# Designing a minibinder against Immunity protein 26

The target was Immunity protein 26, from Pseudomonadota.

Target sequence: MKKKKVKLGDIKSGDVVSFECVPGTFGYGVIVSRIMDGHVAELCKYFGPGPEMPPESNLADTFFPPVILDAFSLIEKAVEGDWRIVGHISNYLPDDRVSNIRFRWGVKGKQSTTDIHNHHEKVSDEEAAKWPNASPSGDWDVKNYLKDQGVDPELLGLA

Starting binder: MEKLYAKISVEEAKKYLEILKKFEKEGNFEKFFDLVSQKIFFGIAESLMDNEDDFSDEDFEAIRAYSYFAYRRNQ

Modelled complex:
């Protein structure tokens, strides 16, 4: 059966995204929530041979912190990485530290944070500094994130 | 807890996006940043995500370009 086109507004918690890191080797992410201009996602430590959803047990171990996937350029829009929704984890529930993360937004002296459900709070610069920036990630940003986590995409292709 | 931003209709979002494209052409995203509040910007973004078939590729390119400008100011 052919895969149906996924609309941005229908992407939801527990959806699984795949992306091609190098030819023939795919990474995966699990959508946590939708916020502002993107989707919060946990990036999985498992890498596999195809875009198809792997067994859910392969997706349980994830990198921290979660990232925000850019809504406007990434899923079913990017040439690089061929990002697509490939499945869904029923009853997905992120652990407490993912569930309680905030993302900062604003300029010095006028900052806010949001939780993973768009609950906004104006905060001091000191409080904002505790949290990751609400910058959305494109394909290149995700690959750099993985590199910072100790995953070398070039080596994935050699294995 | 209050929703972060107001609901922006497709028609309203398109008007803001035409203004955004004008300022982009003029090299003046600063003016759009000063004119359009963060709450309105997030409302425009939500409208694009909820109604993606109603917007053009140019609309998506413009909001993406502005988002990168706005995020760089926040760093």

Every structure here was computed, and every binding outcome was inferred from those models rather than measured.

## The central helix and its flanks

In round 1, the binder mutations E2Q+F42D+R73A made a far poorer predicted binder, with no reliable pose. E2 and R73 had only grazed the target, whereas central-helix F42 lay against target M36 and W105. A charge on that nonpolar patch was the likeliest cause, though it was not tested alone.

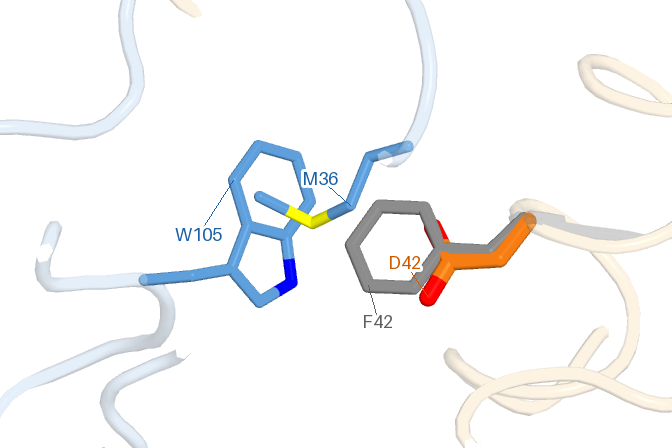
F42D laid onto the parent's pose beside target M36 and W105, with the old side chain gray, the new one orange and target residues blue. Each close-up shows one of several predicted models, with close polar atoms joined by dashes; the text follows the consensus of the predictions, so the two can differ.

Round 2, Q38L+E52I, sharply decreased predicted affinity and also gave no trustworthy placement. Binder Q38 had rested on target W105, while loop residue E52 had hydrogen-bonded to the target's L8 backbone and paired with its K77. Isoleucine can make neither polar interaction, but either mutation could have been responsible.

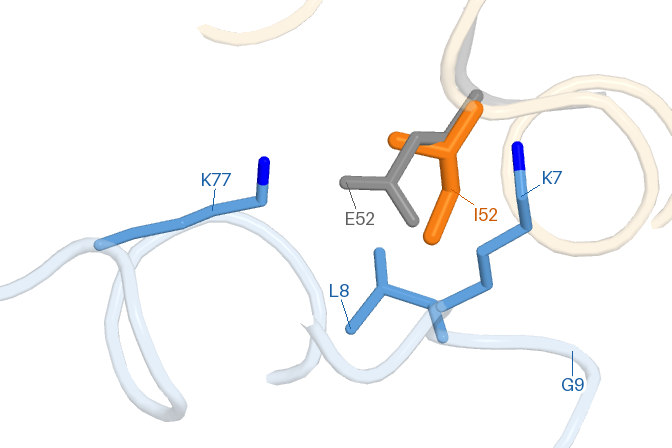
E52I laid onto the parent's pose near target K7, L8, G9 and K77.

With L4P+E46N+Y71T, round 3 was predicted to bind better and became the parent. Near the N-terminus, P4 met target N118 and H119 instead of H120. N46 traded a salt bridge with target R34 for hydrogen bonds. On the last helix, the smaller T71 gave up target D37 and P136, kept W105, A134 and S135, and gained a backbone hydrogen bond to N133. Binder Q38 and F42 also reached target T114, suggesting a better overall fit that no single mutation could claim.

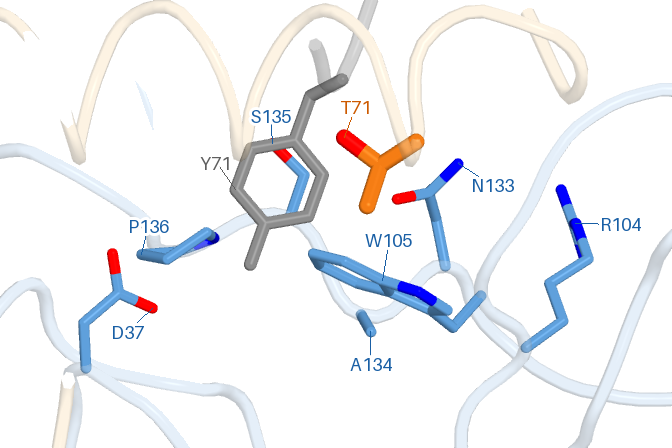
Y71T among target D37, W105 and N133 to P136.

F41L+N46Q+L48K, in round 4, was predicted to bind far worse, and no pose was convincing. Binder F41 had been marginal, but N46 had held target R34 and L48 had lain against target F72. A longer amide may have missed the arginine, and lysine may have suited the aromatic ring poorly.

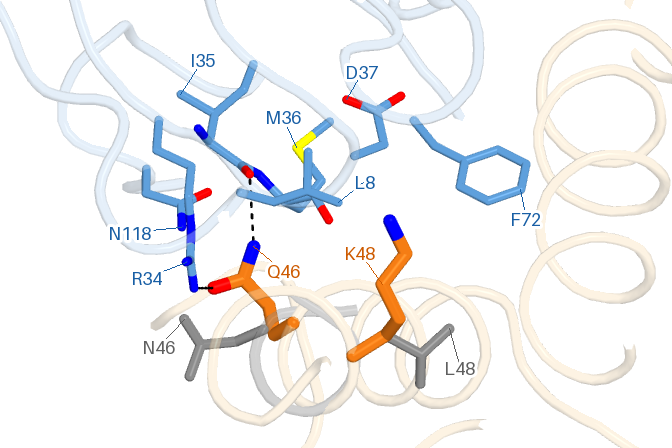
N46Q and L48K near target R34 and F72.

## The W105 face and the N118–H120 segment

Round 5 brought Q38E+E52R and left predicted affinity about unchanged, so the parent stayed. Binder E38 kept target W105 but lost H120 and the hydrogen bonds to S112 and T114. R52 left target L8 and formed a salt bridge with E76, despite the like charge of nearby K77. That new pairing may have offset the losses.

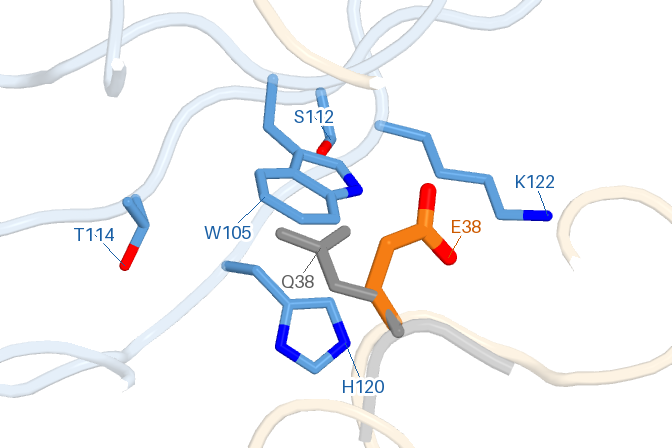
Q38E beside target W105, S112, T114 and H120.

The round 6 variant, P4L+A70I, was a much poorer predicted binder. Last-helix I70 preserved alanine's contact with target W105 and its backbone hydrogen bond to G106. L4, however, only brushed the target N118 and H119 that proline had rested against, and binder Q38 and F42 lost target T114. Proline's rigidity may have helped seat this side.

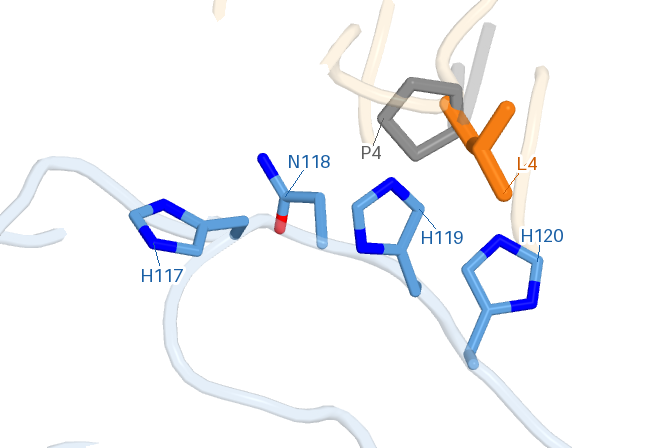
P4L beside target H117 to H120.

Predicted affinity decreased in round 7, with M1F+F41M+A45I. Binder F1 found target H119, but M41 made no lasting contact, and I45 kept only D37 of alanine's target partners, M36 and D37. The pose moved, pulling binder F33 off target G106 and K110. Perhaps the branched isoleucine was too bulky for this spot on the central helix.

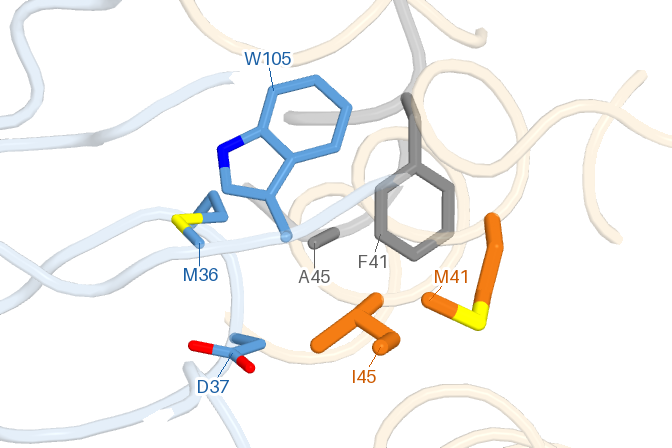
A45I and F41M near target M36, D37 and W105.

Round 8, E52V+T71S, was predicted to bind far worse and could not be placed reliably. Valine removed the polar group with which binder E52 had engaged target L8 and K77. Serine removed a methyl from binder T71, which had nestled against target W105, A134 and S135. Either loss could have mattered.

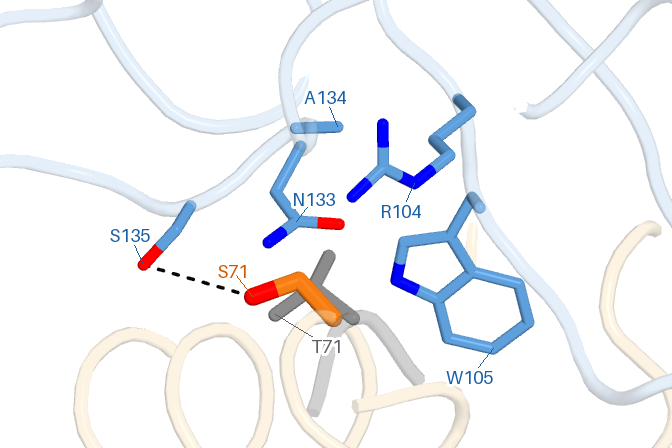
T71S near target W105 and N133 to S135.

D34N+Q38E+A70V made no appreciable difference to predicted binding in round 9 and was not kept. In the binder's second helix, N34 replaced a salt bridge to target K110 with a hydrogen bond. E38 retained target W105 and S112, and V70 lay against W105 and G106. These modest exchanges apparently preserved enough of the fit.

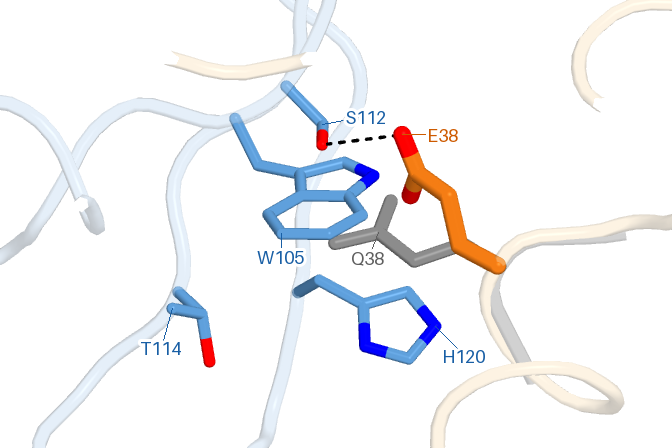
Q38E with target W105, S112, T114 and H120.

## The A134–P136 loop and the M36 patch

In round 10, T71F+N74L decreased predicted affinity steeply. Binder F71 reached target P136 but lost W105 and the hydrogen bond to N133, while L74 only skimmed the surface. The pose shifted, and binder P4 left target N118 and H119. As with the starting tyrosine, a ring at 71 may have hindered close seating.

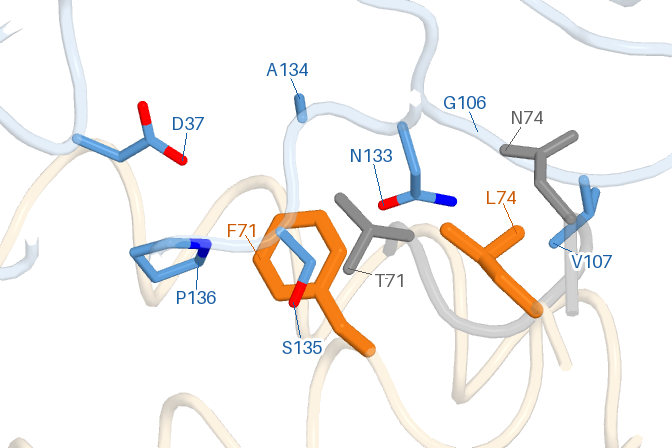
T71F and L74's substitution of N74 near target G106, V107 and N133 to P136.

F42Y+E52Q gave a poorer predicted binder in round 11. Binder Y42 kept target M36 and gained D37, but lost T114 and N118 as the pose moved. Q52 still hydrogen-bonded to the target's L8 backbone but had no charge to pair with K77. Both mutations were conservative, yet each gave up an interaction.

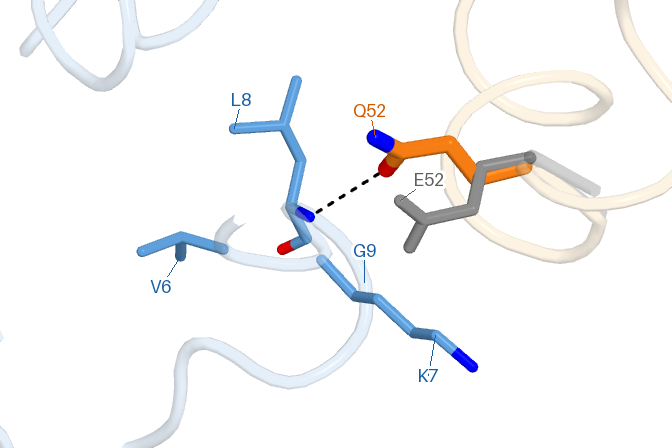
E52Q near target V6 to G9, with the old binder laid onto the new pose.

Round 12 combined D34E+F42S+T71I and was predicted to bind much worse. Binder E34 lost the salt bridge to target K110, little S42 retained only M36, and I71 touched P136 instead of threonine's partners. With all these sites disturbed and the pose displaced, the damage could not be apportioned.

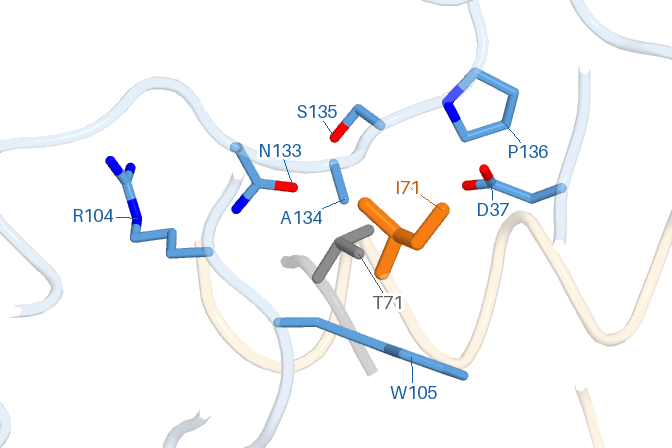
T71I among target D37, W105 and N133 to P136.

## The G106–V107 loop and the rim

E30L+A70I increased predicted affinity in round 13 and was carried forward. Binder E30, on the second helix, had lacked a stable partner, whereas leucine offered target V107 a matching nonpolar surface. I70 lay against target W105 and G106, and binder R64 reached target D70. Since A70I had also appeared in round 6, the contrast suggested that P4L had hurt there, or that L30 helped here, or both.

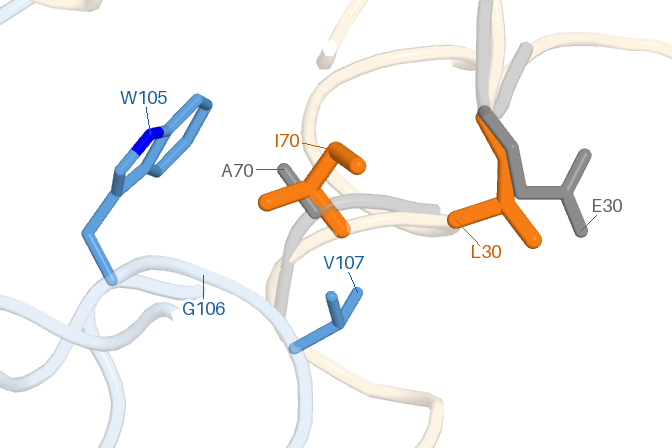
A70I and E30L beside target W105, G106 and V107.

Round 14, E52A+Q75N, was predicted to bind worse. In this parent, binder E52 paired with target K4 and hydrogen-bonded to the L8 backbone, and alanine did neither. Binder position 75 was peripheral before and after, so the lost polar contacts were the more plausible explanation.

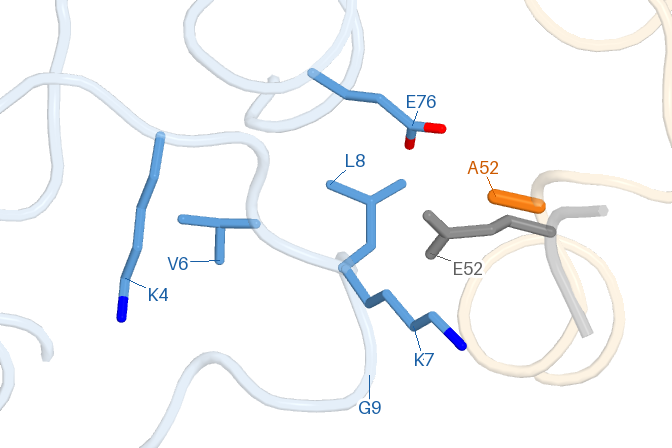
E52A near target K4, L8 and E76.

P4T+F33W produced a far poorer predicted binder in round 15. Binder T4 hydrogen-bonded to the target's N118 backbone and touched H120, but left H119. Second-helix F33 had fitted against target G106, V107 and K110, whereas tryptophan made only glancing contact, and binder D34 lost its salt bridge to K110. The larger ring may not have fitted, although losing proline could also have contributed.

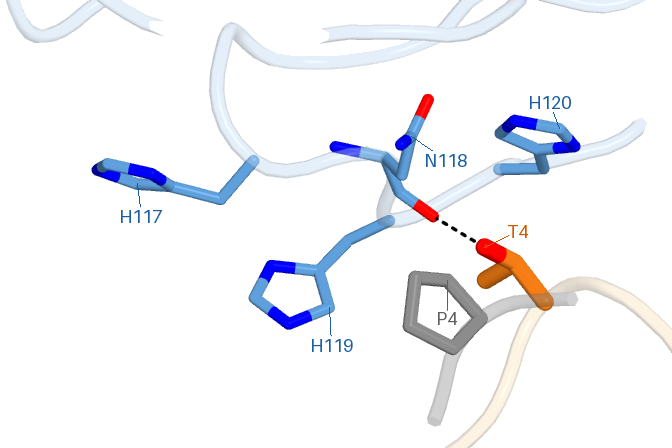
P4T beside target H117 to H120.

In round 16, S37D+Q38P was predicted to bind better and was kept. Binder residue 37 had no consistent target partner before or after. P38 retained target W105 and H120 without glutamine's hydrogen bonds, and binder K39 gained H120. The contacts alone did not explain the improvement. Aspartate just before a helix and proline at its start often stabilize the first turn, which may have helped here.

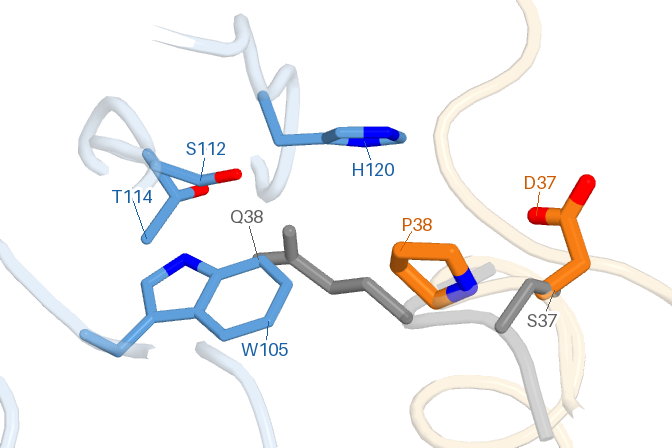
Q38P and S37D near target W105, S112, T114 and H120.

## What the target favors

The round 16 design was the best overall, carrying L4P+E30L+S37D+Q38P+E46N+A70I+Y71T. It had a confidently modelled interface and was predicted to bind far better than the start.

Final binder: MEKPYAKISVEEAKKYLEILKKFEKEGNFLKFFDLVDPKIFFGIANSLMDNEDDFSDEDFEAIRAYSYFITRRNQ

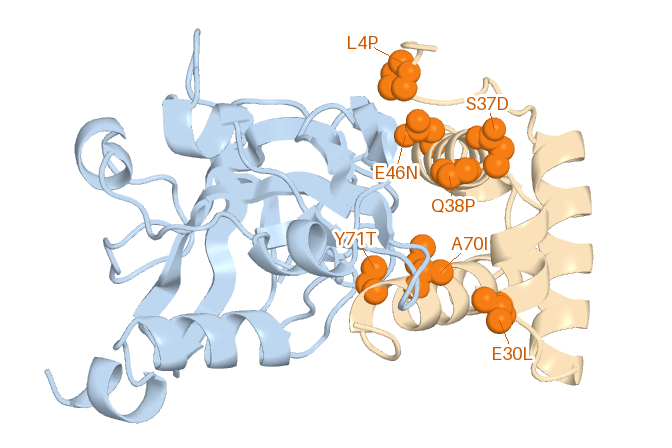
The final complex, with the target pale blue, the binder pale orange and side chains that differ from the start as orange spheres.

The predictions favor nonpolar cover over two target regions. Binder F33, P38, F42 and I70 surrounded target W105, with F41 and F42 on M36 and L30 on V107. Binder L48, M49, F60 and I63 gathered around target F72. The favored side chains were closely sized: phenylalanine at binder 33 and 42, alanine at 45, proline at 4 against target N118 and H119, and threonine at 71 against target A134 and S135.

Around these, the models favor polar partners for the target's charges: binder D34 for K110, N46 and D50 for R34, R64 for D70, and E52 for a nearby lysine and the L8 backbone. Arginine at 52 was also tolerated, pairing with target E76.

The predictions argue against uncharged residues at binder 52, lysine at 48, polar replacements at 42, extra bulk at 33, 45 or 71, serine at 71, and giving up P4. Because mutations always came in groups, each of these preferences remains an inference.